# Side-chain replacements in a minibinder against a RimJ/RimL-family N-acetyltransferase

The target was a RimJ/RimL-family protein N-acetyltransferase from Eubacteriales, or possibly one domain of it.

Target sequence: MKSNNVELRQEIFTSDAWKIIDWLGDNEVTQYLNERQNVEQSIRQIIYRVNMPILTHLFNQDGSFFMITETEKNPVGFLRLVPKSNGAEMVIVIGEKEKWGHGLGKEAIYEGLKHAFFQWRVDEVIAKISFENERSRRAFKKMGFSKDKDLSAEVQYSISMKEFLKLAA

Starting 79-residue minibinder: SLEARHGALLREKRMLERELEYFREEHAKGGSPGVMRLMQILASYAGQSASDLDKFIRWLERRLVETKRQIAEAERQMQ

Co-folded model of the target and the binder:
Amino acid sequence: MKSNNVELRQEIFTSDAWKIIDWLGDNEVTQYLNERQNVEQSIRQIIYRVNMPILTHLFNQDGSFFMITETEKNPVGFLRLVPKSNGAEMVIVIGEKEKWGHGLGKEAIYEGLKHAFFQWRVDEVIAKISFENERSRRAFKKMGFSKDKDLSAEVQYSISMKEFLKLAA
Amino acid sequence: SLEARHGALLREKRMLERELEYFREEHAKGGSPGVMRLMQILASYAGQSASDLDKFIRWLERRLVETKRQIAEAERQMQ
């Protein structure tokens, strides 16, 4: 596995929440997200109801929420791990459009998989990706995900812990 | 809850079994720099450092024994 230029930052500040809202206000960013993946409204509810500089606790109440940052610590997106009965569902958004097509998504996926398998200790990670989102589908397949099934508007992909260990070595 | 804890212990047991299967197989093949790097990554998530695959495998084995003991205790409490 090659060296990674992104990090997942656990701390969530109010400025991050506003940055996410800005990204999710752009139709090009949200066009392939389903309702559960587009968290703009829930984040607005958090910001409007609390006056706090650090929001980490509130963003991580049910699962994990990370800012995706580059080496110089500017946020470029976010990654969520959402609990499922047999594992975790990964949602990744690269909000900075000029960064698309440069491998940041694959690097973030790898970091998220390490957290899911080594910290959460789940057996499986899934991702639900719009049929029309070819860039995202290619990134997940390149990271070792395989197609599970077709849903109404999305493909479900998965990767097991056993498959991940073979890829990551 | 006791049921939630039991489920988490069963998951941990499965994860340890998969890790042991993988690292034992790779150790038998002589290891590799990639396997050593993966060992170090996994160890760091558990708050450990690791430089010896044999010792790491024995550490995983001890964790599996303890996890099985905790499962048995949880199951007795559920009876």
């Amino acid at each position: 596995m090659k060296s990674n230029n992104v990090e997942l930052r656990q701390e969530i500040f109010t400025s991050d929440a506003w940055k996410i809202i800005d990204w999710l206000g752009d139709n090009e960013v949200t066009q392939y997200l389903n309702e559960r993946q587009n968290v703009e409204q829930s984040i607005r509810q958090i910001i409007y109801r609390v006056n706090m500089p650090i929001l980490t606790h509130l963003f991580n109440q049910d699962g994990s929420f990370f800012m995706i940052t580059e080496t110089e610590k500017n946020p470029v997106g976010f990654l969520r791990l959402v609990p499922k009965s047999n594992g975790a569902e990964m949602v990744i958004v690269i909000g900075e459009k000029e960064k698309w097509g440069h491998g940041l998504g694959k690097e973030a996926i790898y970091e998220g998989l390490k957290h899911a398998f080594f910290q959460w200790r789940v057996d499986e990670v899934i991702a639900k990706i719009s049929f029309e989102n070819e860039r995202s589908r290619r990134a997940f397949k390149k990271m070792g995900f395989s197609k599970d099934k077709d849903l109404s508007a999305e493909v479900q992909y998965s990767i097991s812990m056993k498959e991940f260990l073979k890829l990551a070595a | 809850s006791l049921e939630a804890r039991h489920g988490a212990l069963l998951r941990e047991k499965r994860m340890l079994e998969r890790e042991l299967e993988y690292f034992r197989e790779e150790h038998a093949k002589g290891g590799s720099p990639g396997v050593m790097r993966l060992m170090q990554i996994l160890a760091s998530y558990a708050g450990q450092s690791a430089s010896d695959l044999d010792k790491f495998i024995r550490w995983l084995e001890r964790r599996l024994v303890e996890t099985k003991r905790q499962i048995a205790e949880a199951e007795r409490q559920m009876q």

The site combined a largely hydrophobic helical surface, around target F118, M161 and L165, with a loop carrying the charged target residues R121 and D123. Binder helix 1 ran past the loop and target residues 161 to 166, while helix 2 gathered around target F118. All structures were modelled, and every effect on binding described here came from a calculation rather than an experiment. Each step altered the template, meaning the best design up to that point, and was compared with it.

## Helix 1 beside the charged loop

Step 1 combined M15Y and R18I. Binder M15 had rested against target R121, V122, D123 and M161, and R18 had formed a salt bridge with target D123. Predicted binding was stronger, and both replacements entered the template. Y15 hydrogen-bonded to the backbone of target F117 and contacted target F117, R121, V122 and M161, while I18 lay against target M161 and K162. The tyrosine's ring and hydroxyl may have outweighed the lost salt bridge, although neither replacement was tested alone.

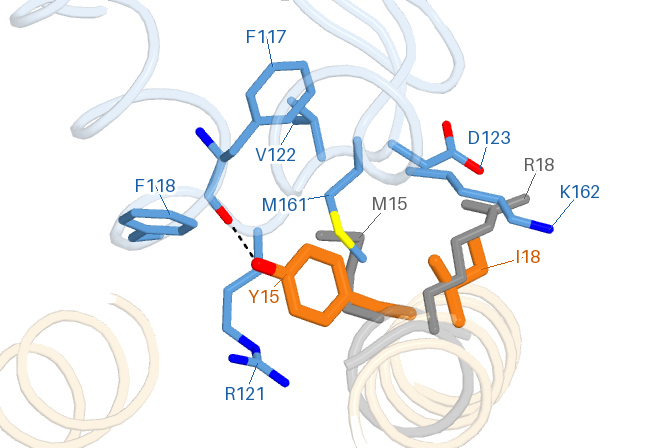
M15Y and R18I near target F117, R121, D123 and M161, with old side chains in gray, new ones in orange and target residues in blue. In every panel, a dashed line is a polar contact in that particular model; the description keeps to bonds found in a majority of the models.

## Helix 2 and the surface around target F118

Step 2 made R37Q and Y45S in helix 2, where R37 had only grazed target A169 and Y45 had covered target F118 and Q119. The pair was predicted to destabilize the complex severely. No reliable binding geometry emerged. Serine probably left bare the surface that the aromatic ring had covered, though R37Q may have contributed.

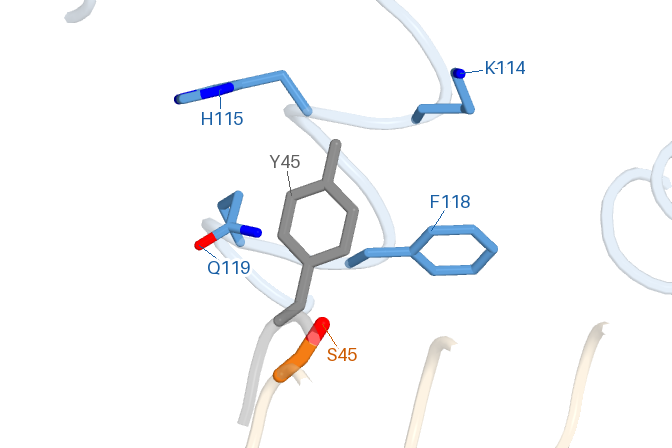
Y45S beside target K114, H115, F118 and Q119.

In step 3, L42W replaced a leucine that sat against target F118. Predicted binding was far weaker. The binder could no longer be placed with confidence, suggesting that the bulky indole did not fit the space leucine had occupied.

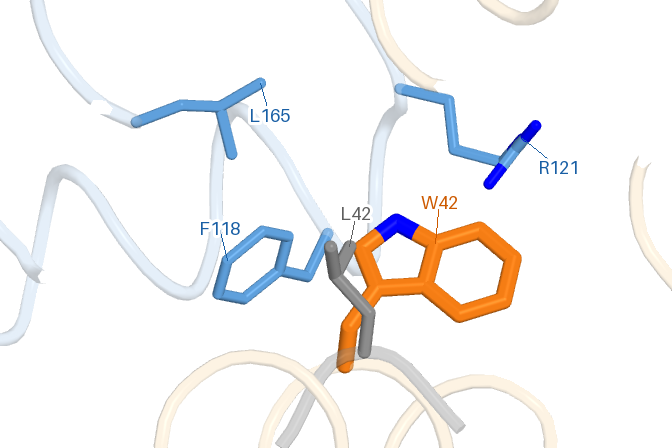
L42W with target F118, R121 and L165.

Step 4 paired R11D in helix 1 with G34S in helix 2. The old residues had made only glancing contact, with target S85 and A169 respectively. A large loss of predicted binding followed. D11 found no lasting partner, S34 pressed against target A169, and binder Y15 stopped packing against target F117. Charge reversal or crowding at the former glycine could have been responsible, but these modest contact changes did not explain so large an effect.

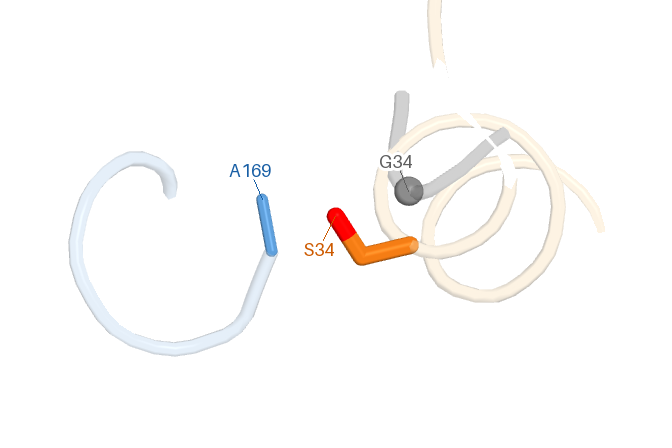
G34S next to target A169.

Step 5 introduced E12Q and Y45D. E12, in helix 1, had formed a salt bridge with target R121, and Y45 had contacted target F118 and Q119. The complex was predicted to be much less stable, and its arrangement was uncertain. Neutralizing the glutamate and putting a carboxylate beside a hydrophobic ring were both plausible costs.

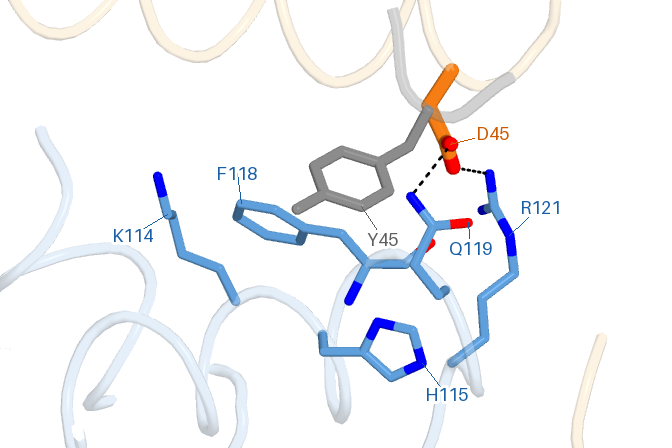
Y45D among target K114, H115, F118, Q119 and R121.

Step 6 tested L38M at a leucine touching target F118, L165 and A169. Predicted binding was weaker. M38 reached target F118, F164, L165 and A168, binder Y22 gained a hydrogen bond to the backbone of target L165, and binder I41 and Y45 met target K114. The added contacts brought no benefit, perhaps because flexible methionine is costlier to hold in place than branched leucine.

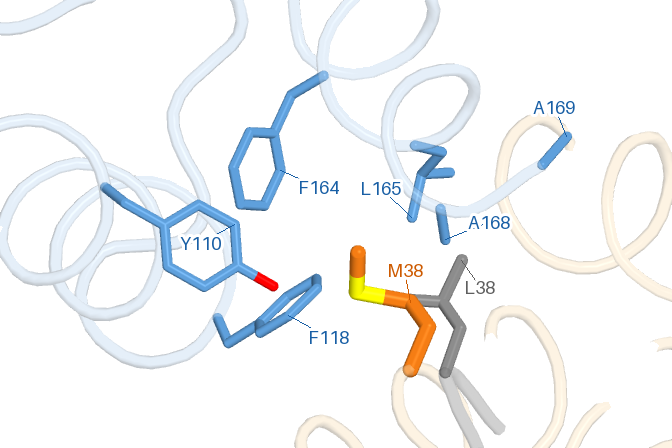
L38M with target F118, F164, L165, A168 and A169.

Step 7 returned to the leucine beside target F118 with L42F. This replacement was predicted to destabilize the complex greatly. F42 contacted target F118, M161 and L165, and binder I18 reached target D123, but binder L38 lost its contact with target F118. The larger ring appeared to extend its own reach at a neighbour's expense.

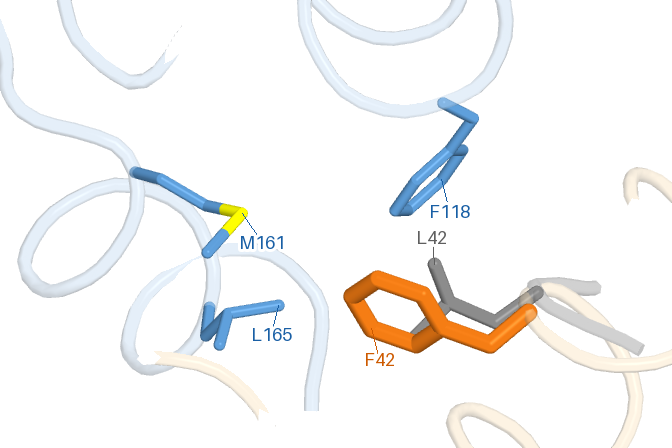
L42F beside target F118, M161 and L165.

In step 8, R37V changed the arginine that had brushed target A169. Predicted binding weakened. V37 made no persistent contact with the target, so the contacts offered little explanation, although valine's lower preference for helices may have mattered.

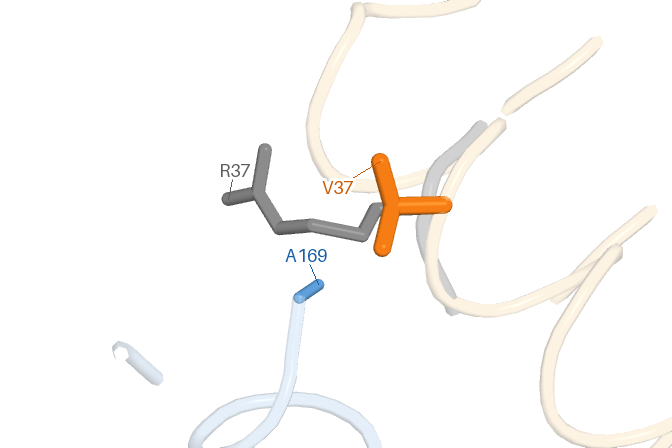
R37V near target A169.

## Both helices along target M161 to A169

Step 9 combined I18W and Y45E. I18 had lain against target M161 and K162, and Y45 against target F118 and Q119. Predicted binding fell sharply, and no dependable model of the complex resulted. Tryptophan may have been too large, but the outcome also matched both earlier pairs that exchanged Y45 for a smaller polar residue.

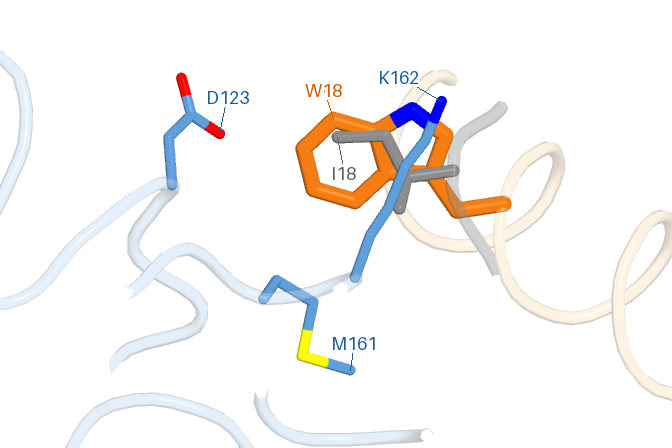
I18W with target D123, M161 and K162.

Step 10 made G34V, at the glycine skirting target A169, and L42M, at the leucine on target F118. Together they were predicted to destabilize the complex substantially. V34 met target A169, M42 contacted target F118 and L165, and binder Y45 gained target K114. As with the aromatic replacements at position 42, losing leucine's compact shape may have hurt, though added bulk at position 34 was another possible cause.

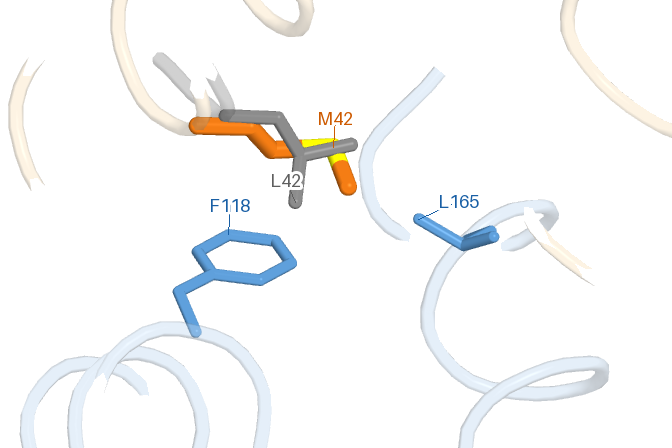
L42M next to target F118 and L165.

Step 11 replaced two helix 1 tyrosines through Y15W and Y22R. Y15 had hydrogen-bonded to the backbone of target F117 and nestled among target R121, V122 and M161, while Y22 had touched target L165 and K166. Predicted binding was much weaker, with the binder's position left unresolved. Tryptophan may have overfilled its site, and arginine probably suited neither the hydrophobic target L165 nor the positive target K166.

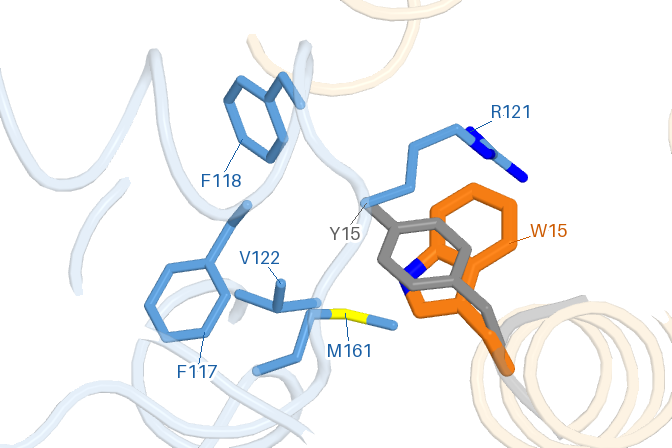
Y15W laid onto the template's pose, with target F117, F118, R121, V122 and M161.

Step 12 tested I18Q, at the isoleucine contacting target M161 and K162. The replacement was predicted to stabilize the complex and was carried forward. Q18 kept both contacts and added a hydrogen bond to target D123. Glutamine seemed to suit this boundary between nonpolar and charged surface, since its methylene groups can pack while its amide donates a hydrogen bond.

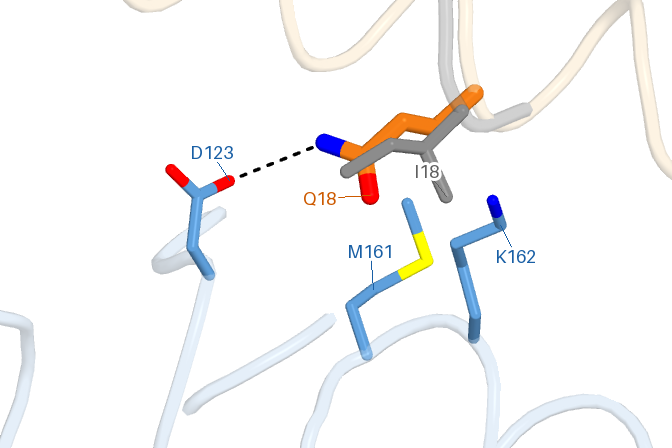
I18Q beside target D123, M161 and K162.

Step 13 introduced E19R and Y22R in helix 1. E19 had been salt-bridged to target R121, and Y22 had rested on target L165. The predicted complex was far less stable and had no well-defined geometry. The arginines were probably repelled by a surface already bearing target R121, K162 and K166.

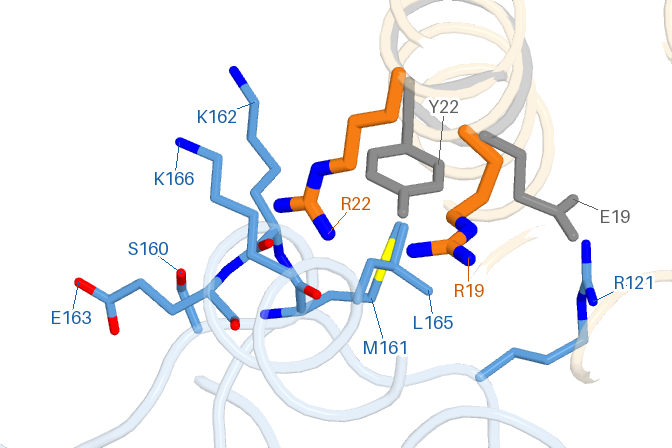
E19R and Y22R laid onto the template's pose, with target R121, M161, K162, L165 and K166.

Step 14 paired Y15I with G34W. Y15 had contacted target F117, R121 and M161 and retained its backbone hydrogen bond, whereas G34 had scarcely reached target A169. Predicted binding was far weaker. I15 touched only target R121 and V122, W34 leaned on target A169, and binder Q18 lost its hydrogen bond to target D123. New contacts from binder R11, I41 and Y45 did not compensate. Isoleucine likely lacked tyrosine's reach, and tryptophan may have shifted helix 2.

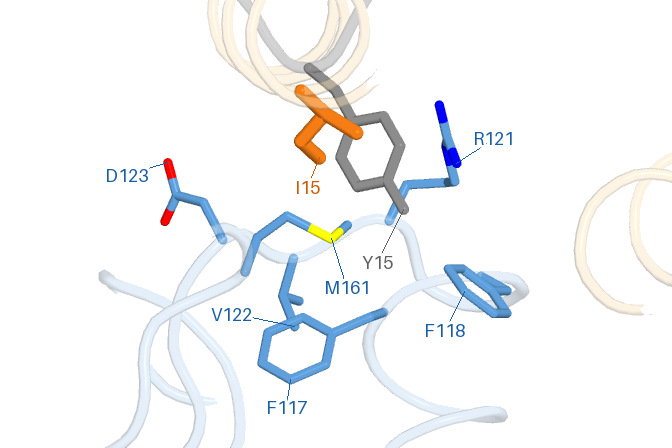
Y15I among target F117, R121, V122, D123 and M161.

## Helix 1 between target D123 and L165

Step 15 made E19L and Y22F, at the glutamate paired with target R121 and the tyrosine on target L165. The pair was predicted to stabilize the complex, and both joined the template. L19 settled against target M161 and L165, and F22 against target L165, K166 and A169. Binder Y15 lost both its hydrogen bond and its packing with target F117. Better coverage of the hydrophobic patch apparently outweighed these losses and that of the salt bridge, though each replacement's share was unknown.

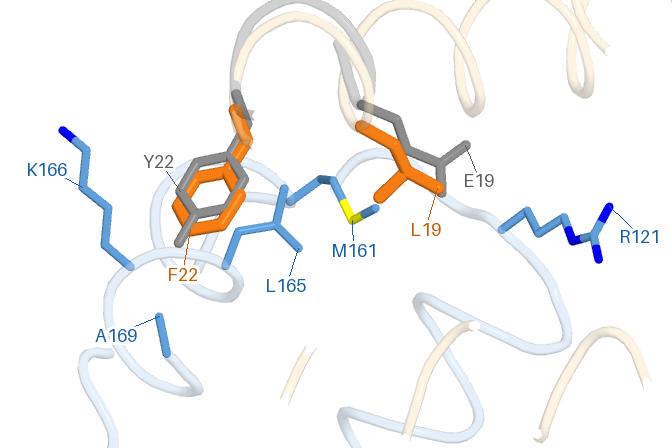
E19L and Y22F with target R121, M161, L165, K166 and A169.

Step 16 combined Q18M with V35N. Q18 had hydrogen-bonded to target D123 and touched target M161, while V35, in helix 2, had lightly contacted target A169. Predicted binding dropped steeply. M18 kept only the contact with target M161, and N35 remained marginal. Loss of the hydrogen bond was a likely cause, in keeping with step 12, but asparagine may also have weakened helix 2.

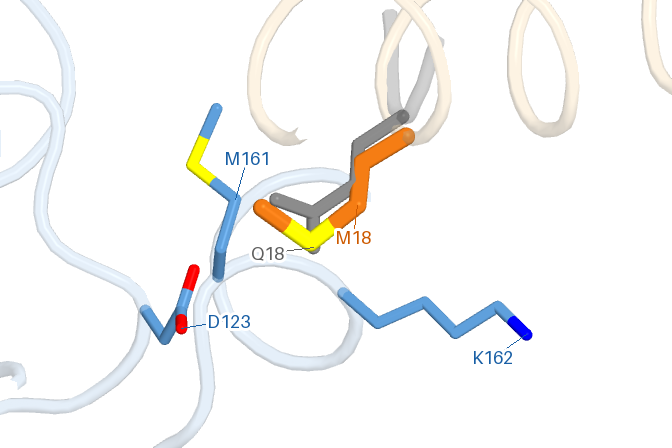
Q18M near target D123, M161 and K162.

In step 17, R14Q accompanied Y15M, which restored the starting methionine. R14 had formed a salt bridge with target D123, and Y15 had contacted target F118, R121 and M161. The pair was predicted to destabilize the complex. Q14 still touched target D123, now through a hydrogen bond, while M15 met only target R121. Both the lost charge pairing and the reduced packing may have contributed.

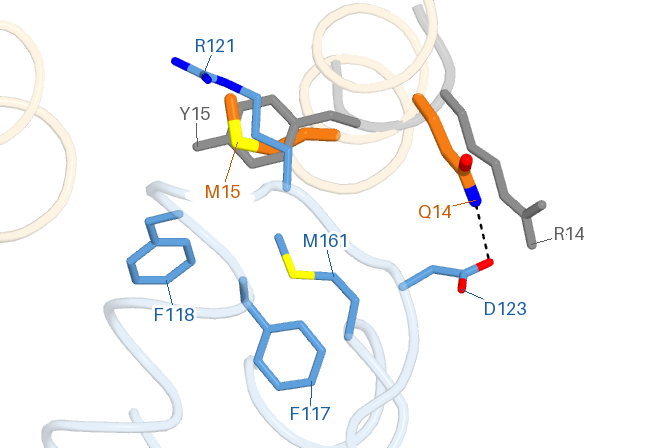
R14Q and Y15M beside target F118, R121, D123 and M161.

## The whole interface

The best design was the template from step 15, which differed from the start by M15Y, R18Q, E19L and Y22F. Its predicted binding was far stronger than that of the starting design, and its interface was modelled with confidence.

Final sequence: SLEARHGALLREKRYLEQLLEFFREEHAKGGSPGVMRLMQILASYAGQSASDLDKFIRWLERRLVETKRQIAEAERQMQ

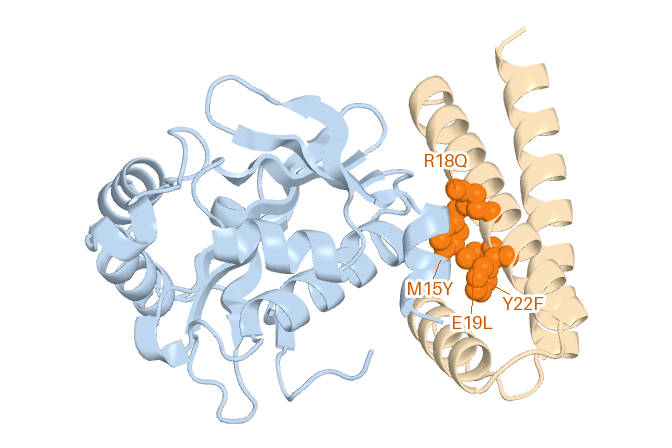
The final complex, with the target in pale blue, the binder in pale orange and side chains that differ from the start as orange spheres.

On helix 1, the predictions favored polar partners for the target loop: E12 for target R121, and R14 and Q18 for target D123. Beside these they favored tyrosine at position 15 and the nonpolar pair L19 and F22 over target M161 and L165. On helix 2, they favored leucines at positions 38 and 42 and tyrosine at 45, all around target F118. Binder I41 also touched that ring, and E21 paired with target K162, but neither was varied. Single replacements supported the choices at positions 18, 38 and 42 and the retention of R37, whereas the other preferences rested on paired changes.

The predictions disfavored aromatic residues at position 42 and methionine at 38, even though new contacts sometimes formed. They also went against variants with smaller polar residues at 45, arginine at 19 or 22, or serine, valine or tryptophan in place of G34. Overall, they favored closely fitted hydrophobic side chains at the centre of the site, bordered by polar ones matched to the target's charges.